# Designing a minibinder for a SAV-6107-like HEPN domain

Our target is a SAV-6107-like HEPN domain-containing protein from Propionibacteriales.

Target sequence: MTGSATESRMLAIYLRDHAAAARGGADLFQRMRRSQGRRPWGRELESLDAEVLEDLRSLRRLMHDWDVAPDPWTTLAVRLGERVGRLKPNGRILRRSPLSDLLEVEAGLDAVHAKAAGWEALRAARTPPTEVDLDDLARRAADQVVRLTRVHASVAAATL

Starting binder: DEESEDELLLIIVLRIRRLIFFFFPFFGGGDLVRILRSRFSSRNGSDDDDEQDKKVLRVVRSIRRLFRSLNRLAFSLFVRIIRKRREEERRR

The two are predicted to dock like this:
């Protein structure tokens, strides 16, 4: 890395934060797949879950290519919070609220928008070269936003 | 020192965003909704579930607005910082 030490440090911080967010997003989509899988939109959520996992693998490859190590403390905290949430029997056992479906999808939309912004930031800043296709990742995220927006409309119609 | 301020601000923004991400898995089916309902309830149990749901939704929507604002700010700061550093390198 021949850039300034400050530039490399900021890129690494941004990527580590992006990766922590991407892990949290993947966990959220896995949760939506489990909780909403039998809804009319469940197959779309299953497809989105798979794509989010693929994008996380691409991000990890990008970080490897740029010699950016993951931040273990932030990732661990996100994983720990997800596991604690799974242990509490809200929604399935204590009668899942229709509001829960809507809020999960809205959180998912926010996560995909954050991912899209992350890819666009990397493209706009002319970061170091990589074999990871950033243009494709940005296109994938934009498509995911459209599809999840349609899911949101279906959930809202069924809930409100 | 404007460049140092932008870098510090980006770090702060990203850390606040990480805290919000910590709660993302809980938004729809978990503890956050239950905690908010217990804080807004004047009585336990079946008091006006629609009103409690509206209060919960307003709080979650406020958190979502903050998250989106932080995303936009992080994007702008990151791009600005990286581009400025590359311009300085080219002048040398």

Every structure and outcome we discuss is predicted by a model, and none is measured in an experiment.

## Design 1: N71T

We begin in the binder's third helix with N71T, replacing an asparagine that rests against target A114.

The design ranks higher than the start and becomes our working design. Threonine keeps that contact, and its methyl group may suit an alanine neighbor better than an amide does. Elsewhere, binder R61 gains a salt bridge to target E106.

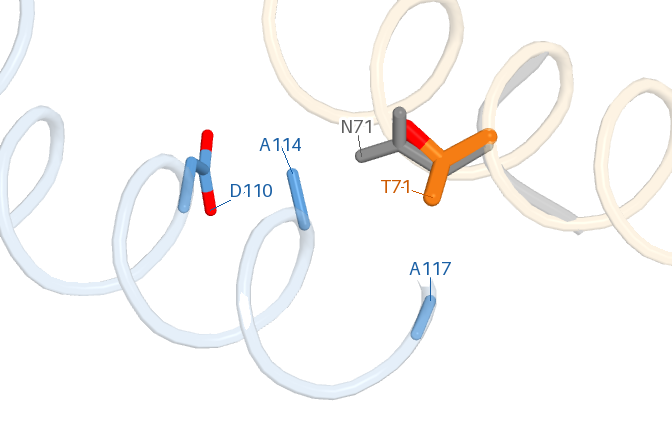
N71T beside target D110, A114 and A117, with the old side chain gray, the new one orange and target residues blue. Here and below, any dashes link polar atoms that lie close in one sampled model; only those that persist from model to model count as bonds in the text.

## Design 2: I11L, F21Y, G28F

In the binder's first helix, I11 meets target I13, and F21 lies against target A21, G24 and A111. Binder G28, in the following loop, grazes target S100, L103 and E104.

Together, these edits rank lower than the working design. Leucine holds I13 and the new phenylalanine reaches target A107, but tyrosine keeps only A21. Its hydroxyl may suit this nonpolar patch poorly, though we cannot separate the edits.

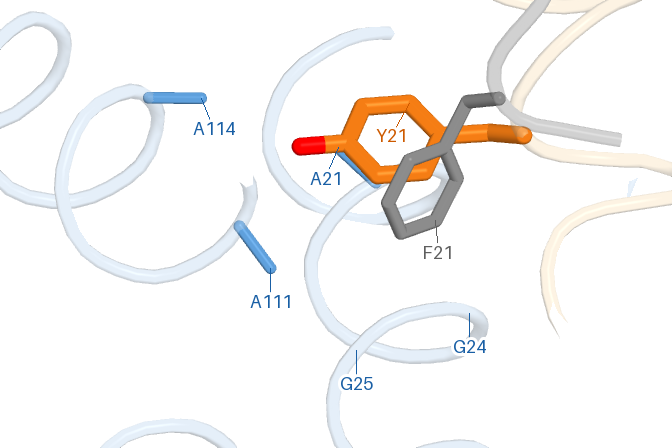
F21Y with target A21, G24, G25, A111 and A114.

## Design 3: F26L, F78D

Now consider two binder phenylalanines. F26 only brushes target G81, while F78, in the third helix, nestles among target L11, Y14, A121, L122 and A125.

The pair ranks far lower, and the model no longer places the binder with confidence. Putting a charge in that hydrophobic pocket is the likelier culprit, although F26L may contribute.

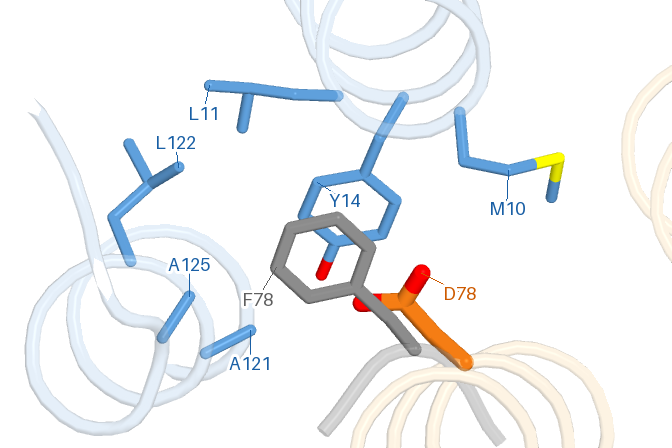
F78D with target M10, L11, Y14, A121, L122 and A125.

## Design 4: I11F, F21M, V56Y

We return to binder I11, against target I13, and F21, against target A21, G24 and A111. We also edit V56, which touches target L99 from the third helix.

The ranking is about level, so the working design stays. Phenylalanine retains I13, tyrosine shifts to target L103, and methionine keeps only A21. A flexible nonpolar side chain seems acceptable at 21, unless the other edits mask a cost.

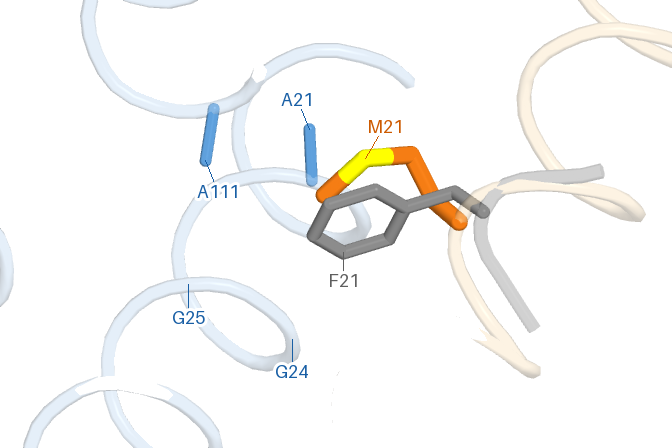
F21M with target A21, G24, G25 and A111.

## Design 5: R37A, F67V

Both edits shorten binder side chains. R37, in the second helix, skims target S97 and P98; F67, in the third, covers target D110 and A114.

This design ranks lower. Neither replacement keeps a steady contact with the target. Since R37 contributes so little contact, the lost aromatic ring probably matters more.

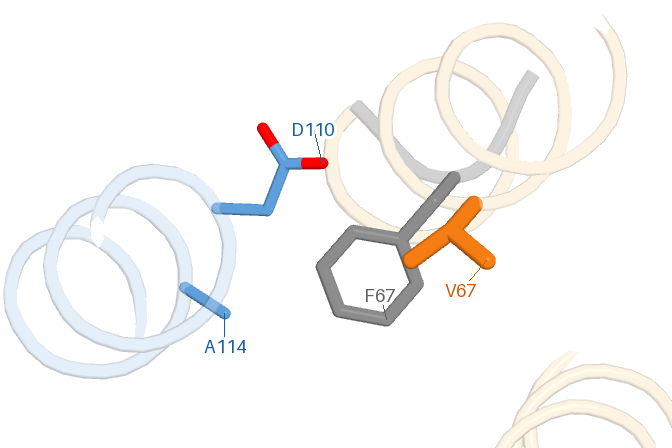
F67V with target D110 and A114.

## Design 6: E7T, R18H, F22L

Here we stay within the binder's first helix. E7 forms a salt bridge with target R9 and leans on M10. R18 pairs with target D17 and hydrogen-bonds to T74, while F22 just reaches target A77.

We end up far lower in the ranking. Threonine keeps M10, histidine rests on target A20, and leucine settles against A77, but both salt bridges and the hydrogen bond disappear. Histidine, shorter and mostly neutral, is plausibly a poor partner for D17, though the blame may be shared.

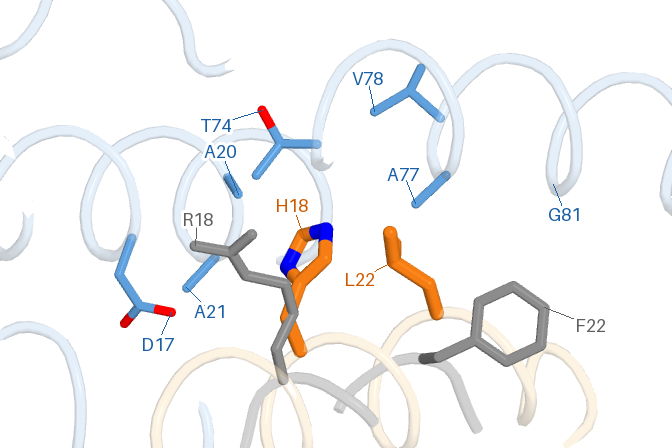
R18H and F22L with target D17, A20, A21, T74, A77, V78 and G81.

## Design 7: R17M, F22Q, F78M

Binder R17 also forms a salt bridge with target D17. We edit it alongside F22, lightly touching target A77, and F78, in the pocket around target Y14 and A121.

The combination ranks far lower, with no reliable bound arrangement to inspect. Removing a charge pair and a pocket-filling ring at once may be too much, and we cannot say which edit costs most.

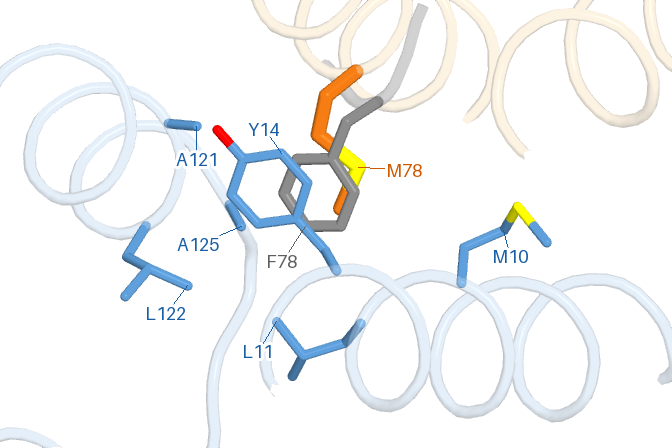
F78M with target M10, L11, Y14, A121, L122 and A125.

## Design 8: G28A, I82W

Binder G28 makes only glancing contact around target E104. I82, late in the third helix, sits against target E7 and A125.

These larger residues rank lower. Yet alanine now presses on E104, and tryptophan adds target L11 and a hydrogen bond to the A125 backbone. Meanwhile, binder R61 loses its salt bridge and I81 leaves target M10. The bulky indole may gain contacts at its neighbors' expense.

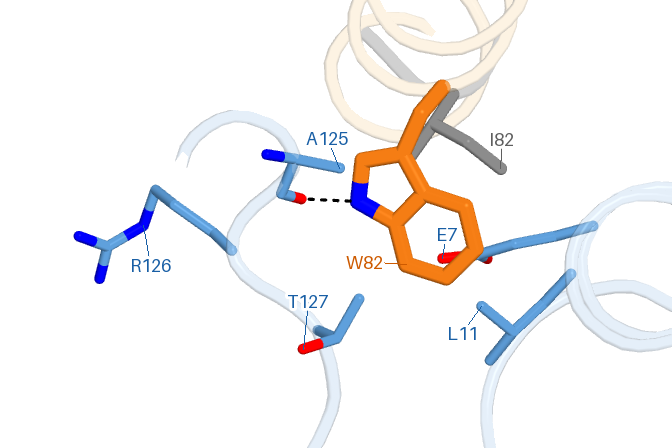
I82W with target E7, L11, A125, R126 and T127.

## Design 9: F21H

This time we change only binder F21, the ring lying on target A21, G24 and A111.

Histidine ranks lower, so we can assign the loss to this edit. It keeps only A21, but so does methionine in design 4, so those contacts alone do not explain the result. Taken with tyrosine, it suggests that this alanine and glycine surface disfavors polar groups.

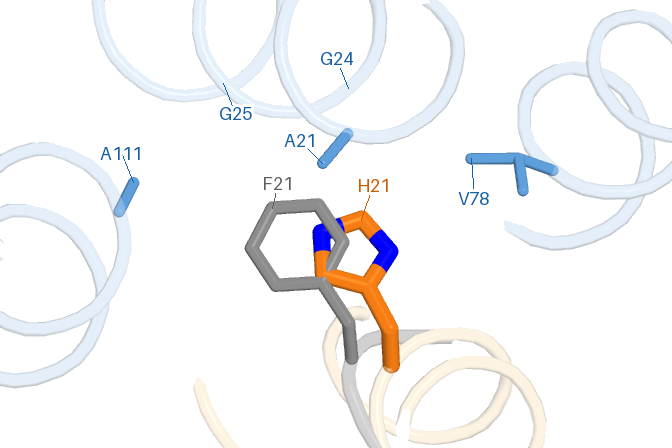
F21H with target A21, G24, G25, V78 and A111.

## Design 10: E7W, F78M

Binder E7 engages target R9 and M10, and binder F78 fills the pocket lined by target L11, Y14, A121, L122 and A125.

The result ranks far lower. Tryptophan keeps M10 without the salt bridge, while methionine is left with a faint touch on A121. Binder I82 and R86 also lose target E7. Hydrophobicity alone seems insufficient at 78, where a broad, rigid ring may be needed, though no design edits that position alone.

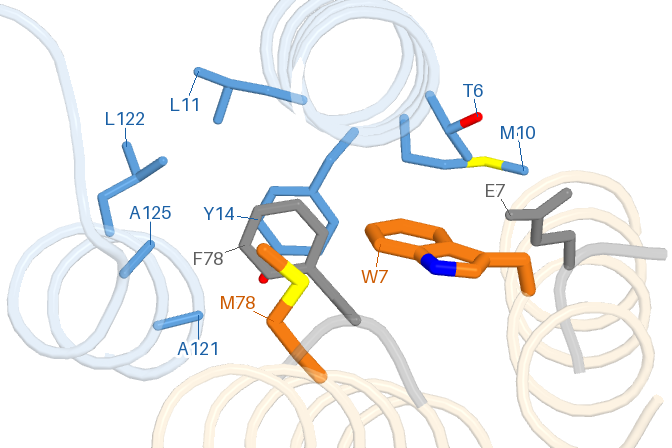
F78M and E7W with target T6, M10, L11, Y14, A121, L122 and A125.

## Design 11: I82Q, R85Y

Near the end of the binder's third helix, I82 contacts target E7 and A125, and R85 lies against target T6.

This pair ranks higher, and we carry both edits forward. Glutamine retains A125 and hydrogen-bonds to target S8, while tyrosine rests against that same serine. This loop at the pocket's edge may suit a slim polar group at 82 better than tryptophan's bulk, but the two edits share the credit.

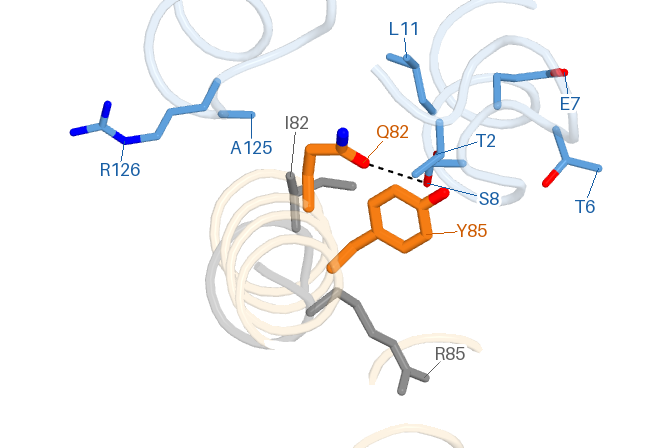
R85Y and I82Q with target T2, T6, E7, S8, L11, A125 and R126.

## Design 12: F21L, D31M, F75V

In the current model, binder F21 touches target A21 and V78. D31, in the second helix, grazes target G85 and L87, and F75, in the third, lies on target E120 and A121.

The ranking hardly moves, and we keep the working design. Leucine holds A21, methionine brushes target L94, and valine meets target A117 and A121. Smaller nonpolar residues appear tolerable at 75 and, again, at 21.

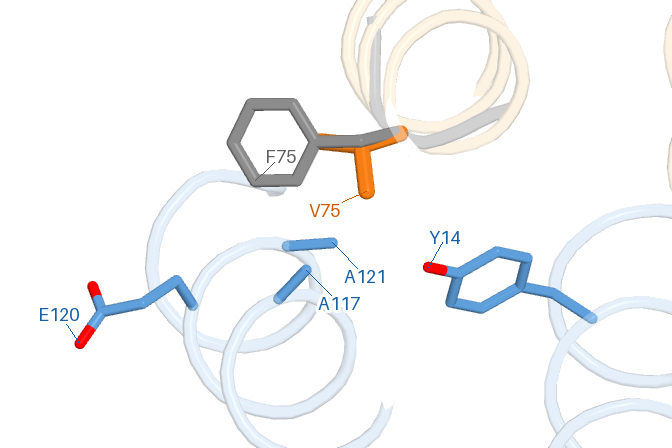
F75V with target Y14, A117, E120 and A121.

## Design 13: P25V, D31E, R61H

Binder P25, late in the first helix, makes a backbone hydrogen bond to target R31. Binder D31 has only a light touch on target G85 and L87, and R61 now lacks any steady target partner.

The trio ranks higher and gives us a new working design. Valine preserves the backbone bond and adds packing on target G24, histidine hydrogen-bonds to target E106, and glutamate skims target P89. Binder F21 also picks up target G25 and A111. Closer packing and the new hydrogen bond are both plausible explanations, but neither is tested alone.

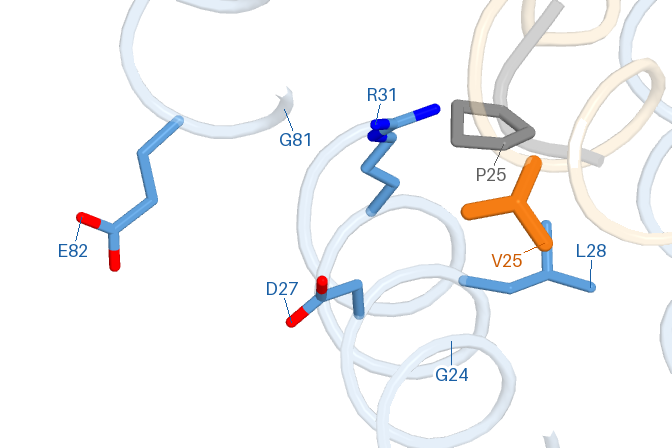
P25V with target G24, D27, L28, R31, G81 and E82.

## Design 14: R17F, F26L, V56L

Binder R17 holds its salt bridge to target D17, F26 now rests on target V84, and V56 is marginally in touch with target L99.

This set ranks lower. Phenylalanine spreads over target D17, A21 and A114, and L26 adds target G81, while L56 has no lasting contact. Extra packing may not repay the lost charge pair, although F26L, also present in design 3, could be responsible too.

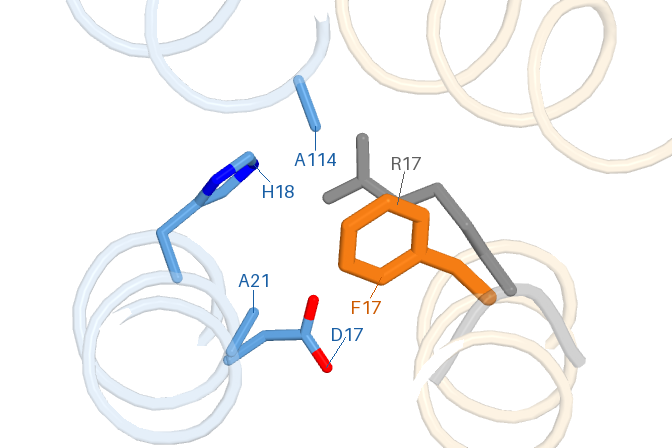
R17F with target D17, H18, A21 and A114.

## Design 15: E7Q, G28A

Binder E7 pairs with target R9 and touches M10, while G28 now just grazes target R31.

The design ranks about the same, and neither edit is kept. Glutamine retains M10 without the salt bridge, and alanine brushes target L28, R31 and E104. That bridge therefore looks dispensable, hinting that its loss does not drive designs 6 and 10. Likewise, suspicion in design 8 falls more on I82W.

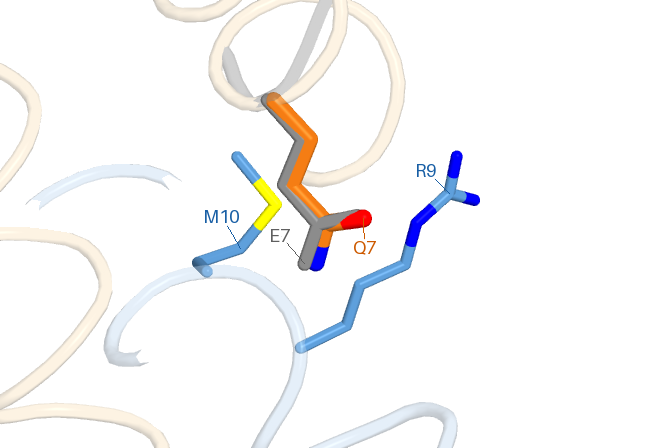
E7Q with target R9 and M10.

## What this target wants from a binder

The best overall is design 13, carrying N71T, I82Q, R85Y, P25V, D31E and R61H. It ranks far higher than the start, with a confidently predicted interface.

Final binder: DEESEDELLLIIVLRIRRLIFFFFVFFGGGELVRILRSRFSSRNGSDDDDEQDKKVLRVVHSIRRLFRSLTRLAFSLFVRIQRKYREEERRR

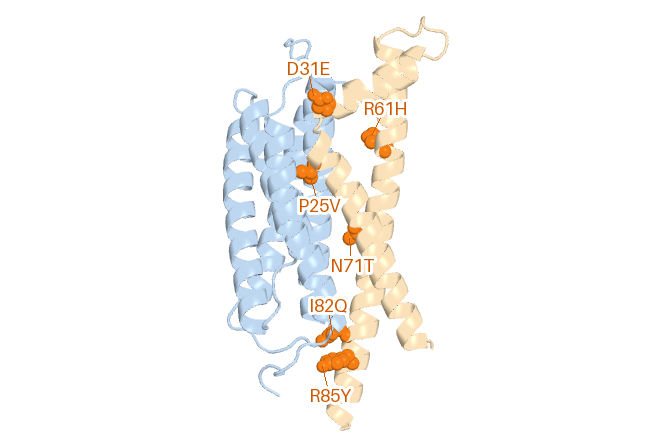
The whole final complex, with the target pale blue, the binder pale orange and side chains that differ from the start as orange spheres.

The predictions favor an interface carried mainly by the binder's first and third helices. Its likely anchor is F78, in the pocket around target Y14 and A121. They favor a nonpolar residue at binder 21, a large hydrophobic one at 67, and compact branched ones at 25 and 71, against the target's alanines and glycines.

Around that packing, they favor arginines at binder 17 and 18 for target D17. Binder R64 and R68 pair with target D110, although neither is tested by an edit. Hydrogen bonds complete the picture: binder H61 to target E106, and binder Q82 and Y85 to the target's loop at S8 and T6.

Since most edits come in groups, the cautions are inferences. The predictions argue against replacing binder F78, shrinking F67, putting polar rings at 21 or tryptophan at 82, and giving up a salt bridge to target D17, even in exchange for more packing.